# Substitutions in a minibinder against an HD/PDEase domain-containing protein

The target was an HD/PDEase domain-containing protein.

Target sequence: MINQAIEFATLSHQNQTRKGTDIPYILHCLEAGIIAANMTNKDGHVDSDVVCAAILHDTIEDANVSYETLKEVFNENIANLVKRQSEDKSKEWIDRKKETISFLKSNQSKDVEIATLADKLSNIRSIFRDYEVESEQLWNKFNAGKESQHWYYQSIAESFSQVKDTNEYREYRDLIRRVFEGKETNSDSENK

Starting binder sequence: MSEELRRRLEEFIEKVPEEDREELRELLESGRIEEFAAKMLEKLIEYHPEDLEKFFLVLVAVYR

Folding the sequences together gives this model.
Amino acid sequence: MINQAIEFATLSHQNQTRKGTDIPYILHCLEAGIIAANMTNKDGHVDSDVVCAAILHDTIEDANVSYETLKEVFNENIANLVKRQSEDKSKEWIDRKKETISFLKSNQSKDVEIATLADKLSNIRSIFRDYEVESEQLWNKFNAGKESQHWYYQSIAESFSQVKDTNEYREYRDLIRRVFEGKETNSDSENK
Amino acid sequence: MSEELRRRLEEFIEKVPEEDREELRELLESGRIEEFAAKMLEKLIEYHPEDLEKFFLVLVAVYR
């Protein structure tokens, strides 16, 4: 199953890159899969459905893949997990993010939380790498500005209930502080 | 990364065409694991797609 998810995602995202870069989009998908695998590992056995869903998470939204195709190629659980992570791009940015946050807050599935955290951790890792190179200019490539992005990442962090005891969640929170809030040492002389 | 995990990743390099191996070795040796993984996936899909899950699981162990 994981073989098929990797091959499918790589072909589906062929020639796609991360926003504003030459970095192949499949790197993000693979990273999300690795995070989900580490979060679901029990005695050397990973949750194949959750790992596959993390690898495939943008195929509906960004690669013209249908829910029905994922269900037929993989299974209904994988297709459902991917669909739940897929936003309706016909809506405004703020409305899409509010719907995602609302869904996550009402969600009872740990698998949904793992797949969501895997995606968002990979995203904030990428933003942090960009921050190290571009500093505040990184925000020019986002339609929503820095403060809107900070609100979104923080709101996602607050919406989890079943993954807060993980190293992945702790890293996610740390990267939010480092990217958006900066180190207080650099601002101590100006403090506030 | 453990020496065993590095050796397992190197075994995958030996499965791809000779002309691609030096770039893959350089990425692995320099610790550029994400770039190594993306390039390695492209070659495994083309030449040895049956090994994709095995490769992925080695990467999971690297990051654990």

Every complex described here was modeled, and the effects on binding were computed from those models rather than measured.

## Round 1: V60I

Substituting isoleucine for V60, in helix 4 of the binder, had a negative predicted effect. The valine had rested against target residues I34 and A37, whereas the variant could not be placed reliably on the target. Isoleucine is only one carbon larger, so the site may have had little room to spare. Valine was retained.

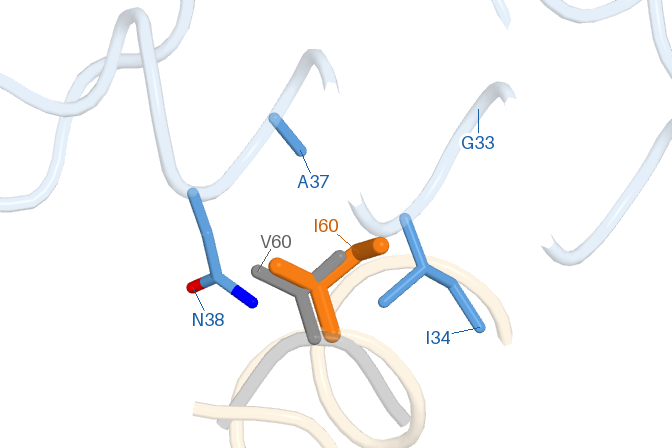
V60I laid onto the earlier design's pose near target G33, I34, A37 and N38, with the old side chain gray, the new one orange and target residues blue. Only one of the repeated predictions is pictured each time, with dashes for its possible hydrogen bonds; the text goes by what most predictions agree on, which may be fewer bonds.

## Round 2: E53G

The helix 4 substitution E53G was disfavored by the calculation and set aside. Glycine preserved the hydrogen bond from the binder's backbone to target N3 but lost the glutamate's contact with target I2. That loss, together with glycine's poor helix propensity, plausibly explained the result.

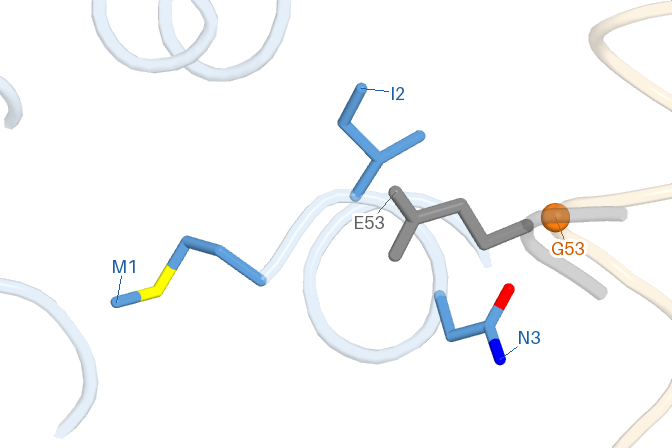
E53G beside target M1, I2 and N3.

## Round 3: E34L and E53G

Combining E34L in helix 3 with E53G gave a predicted loss, and neither was kept. The binder adopted a different pose, in which the salt bridge from E34 to target R129 gave way to a nonpolar contact between L34 and target I26. G53 had no steady partner. Since E53G was already unfavorable alone, the leucine's own effect remained unclear.

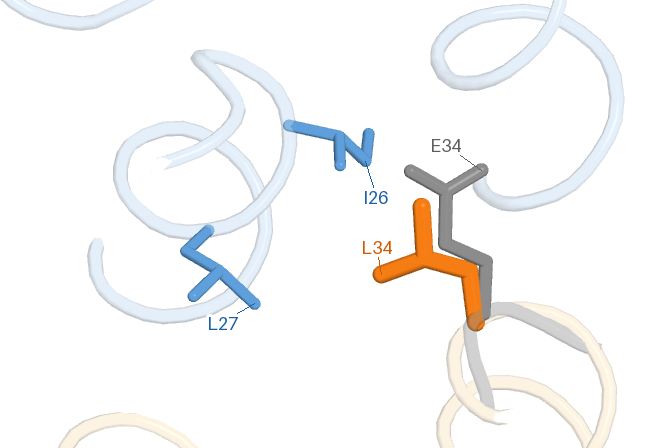
E34L near target I26 and L27, with the old binder laid onto the new pose.

## Round 4: V60H

V60H was expected to reduce affinity, leaving the starting sequence as the best design so far. No dependable arrangement of the complex emerged, so the histidine's contacts were unknown. Its larger, polar ring probably suited the nonpolar patch of target I34 and A37 less well than valine did.

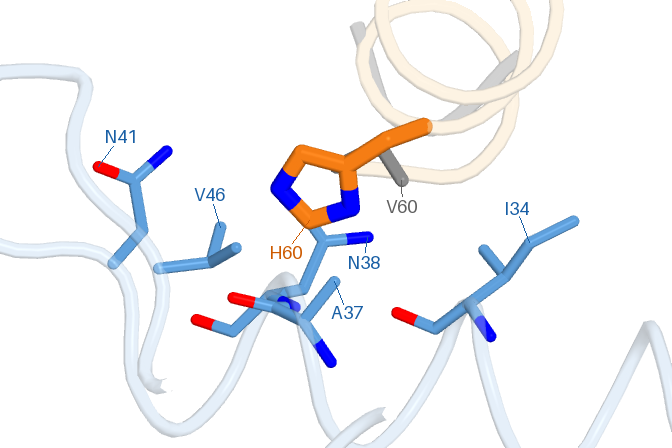
V60H laid onto the earlier design's pose, among target I34, A37, N38, N41 and V46.

## Round 5: L41T

L41T, in helix 3, gave a predicted gain and was carried forward. Leucine had leaned on target L30, while threonine only grazed target I6, T10 and L30. Binder F56 also lost its contact with L30. These sparser contacts did not explain the gain, although a smaller, more polar residue may have been easier to accommodate beside the hydroxyl of T10.

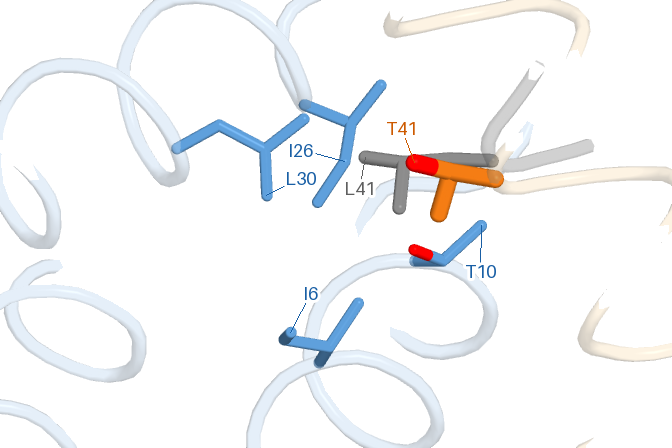
L41T with target I6, T10, I26 and L30.

## Round 6: E53N

The predicted effect of E53N was strongly negative. Glutamate had touched target I2 while its backbone bonded to target N3. Asparagine instead formed a hydrogen bond with target N38, in an altered pose. As with glycine, the shorter, uncharged residue seemed a poor replacement beside I2, and E53 stayed.

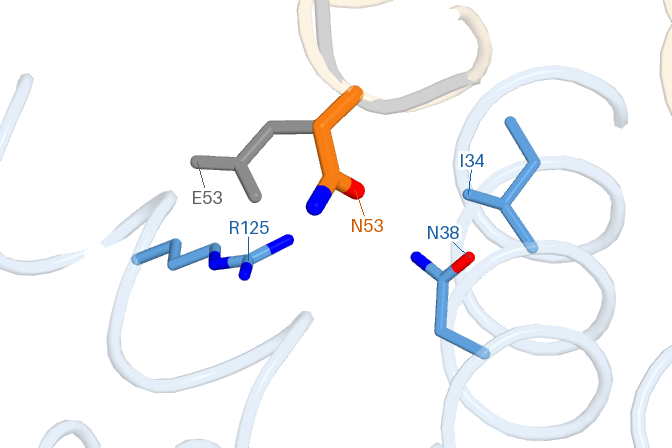
E53N near target I34, N38 and R125, with the old binder laid onto the new pose.

## Round 7: V60M

The calculation disfavored V60M, which was discarded. The binder sat differently, with methionine meeting target I23 in place of I34 and A37. Isoleucine, histidine and methionine differ in shape and polarity but are all larger than valine, which suggested that size was their shared problem.

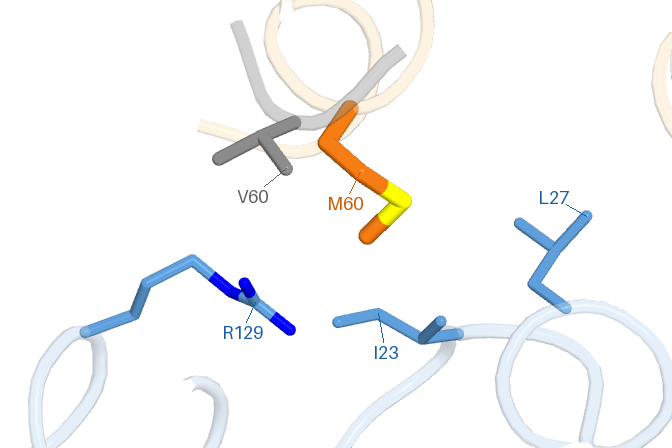
V60M near target I23, L27 and R129, with the old binder laid onto the new pose.

## Round 8: L52A

L52A, in helix 4, was expected to enhance affinity, and it joined T41 in the best design so far. Leucine had lain against target N3 and I6. Alanine still reached I6, and its backbone formed a hydrogen bond to N3.

Elsewhere, binder T41 gained contact with target L30, binder E42 with target P24, and binder I45 with target I6. In exchange, binder E50 lost its backbone hydrogen bond to N3, and binder F56 lost touch with target A37. A small, helix-favoring side chain may have let helix 3 settle closer to the target.

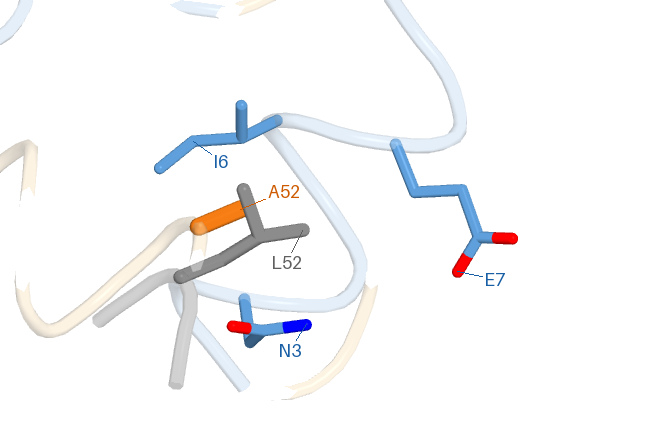
L52A with target N3, I6 and E7.

## Round 9: A52Y and F56I

Together, A52Y and F56I in helix 4 produced a large predicted loss and were dropped. F56 had nestled among target I2, I6, G33, I34, V51 and I55, but the variant had no trustworthy placement. Isoleucine may have underfilled that hydrophobic pocket, and tyrosine may have crowded the close approach of position 52 to target N3 and I6. The two effects could not be separated.

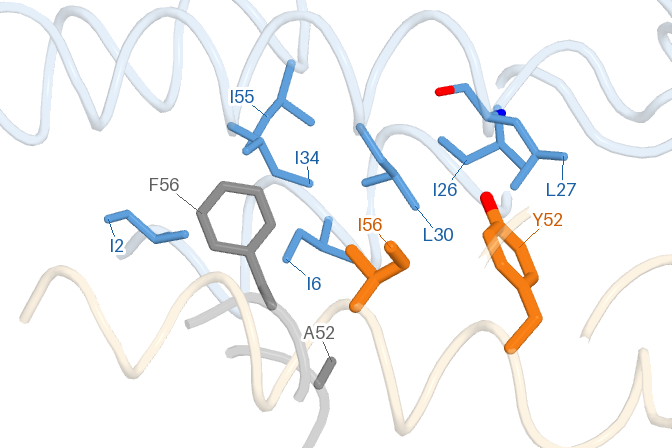
F56I and A52Y with target I2, I6, I26, L27, L30, I34 and I55.

## Round 10: T41D and L57M

The pair T41D and L57M was favored by the calculation, and both were adopted. Aspartate kept threonine's contact with target L30 and also lay against target T10, forming a hydrogen bond with it. Binder F56 regained target A37, while binder I45 lost target I6.

Position 57, in helix 4, had no steady target contact as either leucine or methionine. A carboxylate is a good acceptor for a threonine hydroxyl, so the new bond offered a possible explanation, but the gain could be assigned only to the pair.

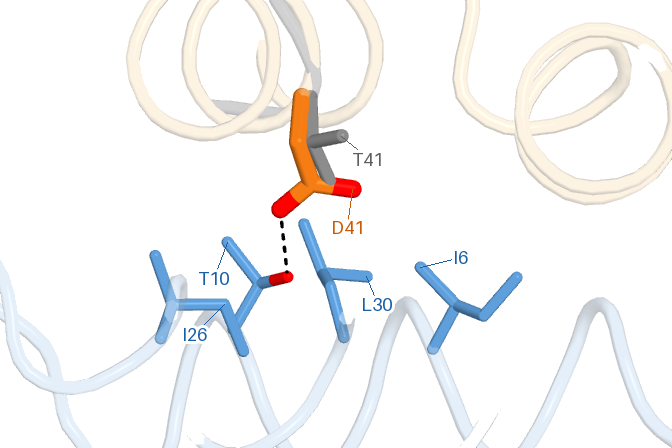
T41D with target I6, T10, I26 and L30.

## Round 11: Y63N

Y63N, at the end of helix 4, left predicted binding essentially unchanged. Asparagine touched target I34 just as tyrosine had, suggesting that this contact did not require an aromatic ring. The best design so far kept Y63.

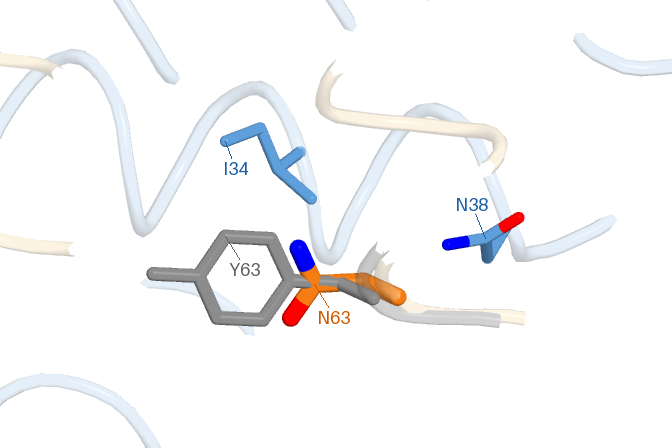
Y63N beside target I34 and N38.

## Round 12: V16L

The predicted effect of V16L, in a binder loop, was neutral. Neither residue made lasting contact with the target, and the loop apparently tolerated the extra carbon. The substitution was not taken up.

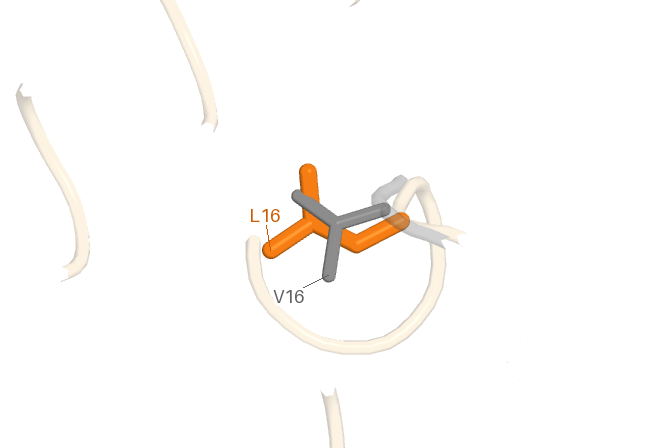
V16L, with no target residue close enough to be drawn.

## Round 13: D41L

D41L, which restored the starting residue, was strongly disfavored by the calculation. Leucine still met target L30 but lost both the contact and the hydrogen bond with target T10. Along helix 3, binder E34, A38 and I45 parted from target L27, P24 and L11, respectively.

Because M57 was present in both designs, this comparison isolated the advantage of aspartate over leucine, though not over threonine. The polar link to T10 may have helped seat the whole helix, and D41 was retained.

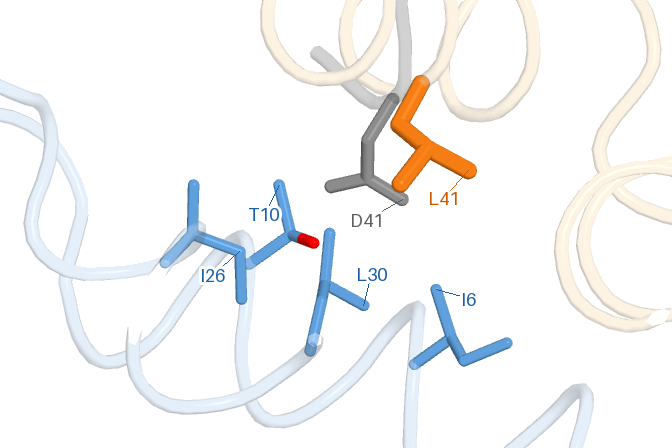
D41L with target I6, T10, I26 and L30.

## Round 14: E42F and Y63N

E42F in helix 3, combined with Y63N, was expected to reduce affinity sharply, and the pair was rejected. E42 had only skimmed target T10, P24 and I26. In the variant's changed pose, F42 met target N3, and N63 left target I34 to brush I23 and L27. Since Y63N alone had been neutral, phenylalanine was the likelier cause, though a joint effect remained possible.

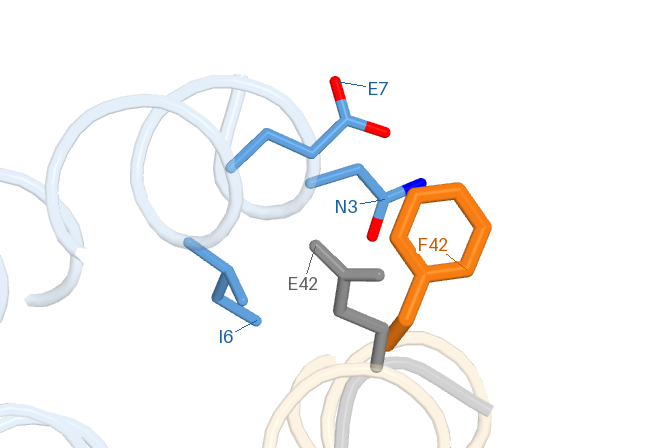
E42F near target N3, I6 and E7, with the old binder laid onto the new pose.

## Round 15: R64T

A large predicted loss followed R64T at the binder's C-terminus. Arginine had formed a hydrogen bond with target N38, which threonine scarcely reached, and binder A38 lost its contact with target L27. The short, branched side chain probably could not span the gap to N38, and arginine remained.

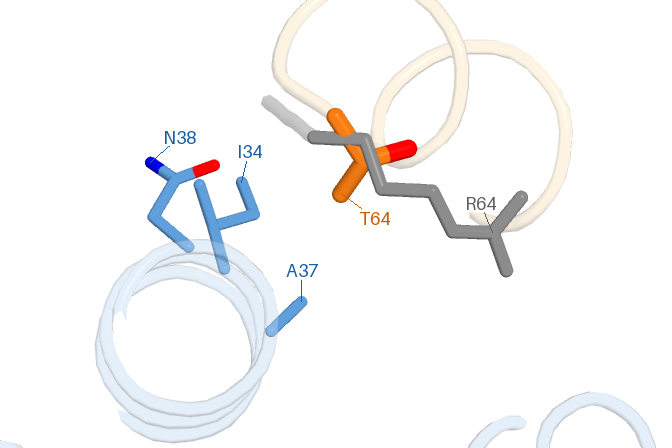
R64T near target I34, A37 and N38, with the old binder laid onto the new pose.

## Round 16: E50T

E50T, early in helix 4, had a strongly negative predicted effect and was not kept. Glutamate had made only glancing contact with target N3, yet the variant's position on the target became uncertain. So faint a contact did not account for the result. Glutamate generally stabilizes the first turn of a helix, and β-branched threonine may have disturbed that region.

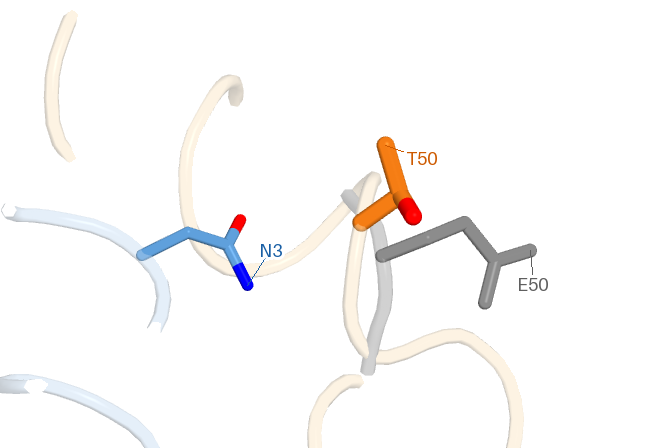
E50T laid onto the earlier design's pose, beside target N3.

## Round 17: R64K

R64K made no appreciable difference to predicted binding, so R64 stayed. Lysine lay against target N38 without reproducing arginine's hydrogen bond. Set beside the threonine result, this suggested that length or positive charge mattered more than the bond itself.

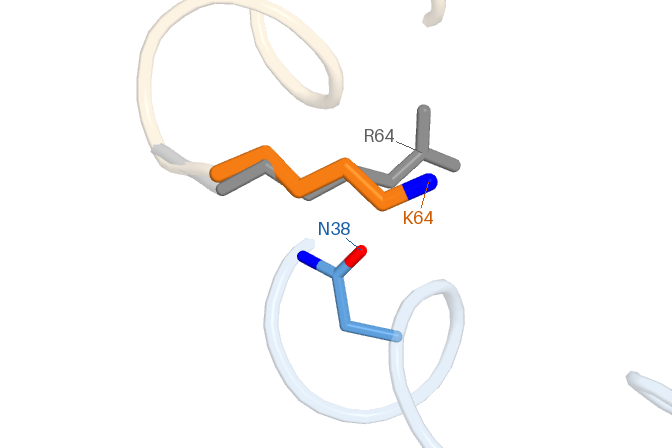
R64K beside target N38.

## The final design: L41D, L52A and L57M

The best design overall came from round 10 and differed from the start by L41D, L52A and L57M. Its predicted gain over the starting binder was large, and its interface was modeled with confidence.

Final binder sequence: MSEELRRRLEEFIEKVPEEDREELRELLESGRIEEFAAKMDEKLIEYHPEDAEKFFMVLVAVYR

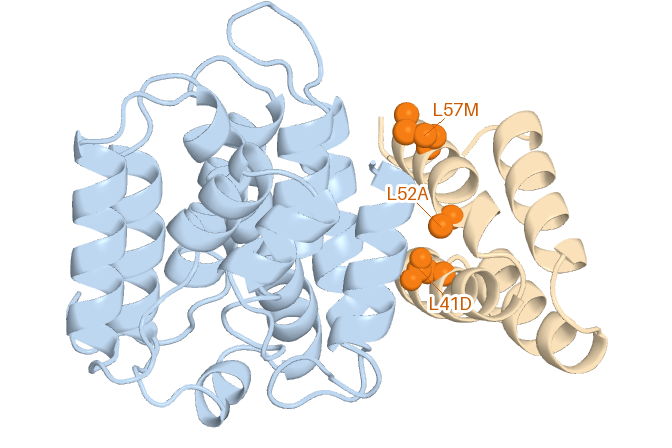
The whole final complex, with the target pale blue, the binder pale orange and the side chains that differ from the start as orange spheres.

## What the predictions favored for this target

Binder helices 3 and 4 carried the modeled interface. On helix 4, F56 occupied the pocket formed by target I2, I6, G33, I34, A37, V51 and I55. A large hydrophobic ring appeared well suited there, although F56 was never changed alone. Binder L59, V60 and Y63 gathered around target I34, with compact valine preferred at 60 and either tyrosine or asparagine tolerated at 63. The backbones of binder P49, A52 and E53 formed hydrogen bonds with target N3, and in this region the predictions favored a small residue at 52 and glutamate at 50 and 53. At 64, they favored a long, positively charged side chain able to reach target N38.

On helix 3, binder E34 and A38 lay against target L27, A38 also met target P24, and binder I45 covered target E7, T10 and L11. Position 41 fared best with a short polar side chain, with aspartate bonding to target T10 while touching L30.

The calculation disfavored leucine at 41, bulk at 52, larger residues at 60, glycine or asparagine at 53, threonine at 50 or 64, and probably phenylalanine at 42. Overall, it favored hydrophobic packing around F56, compact neighbors at 52 and 60, and polar partners for target N3, T10 and N38.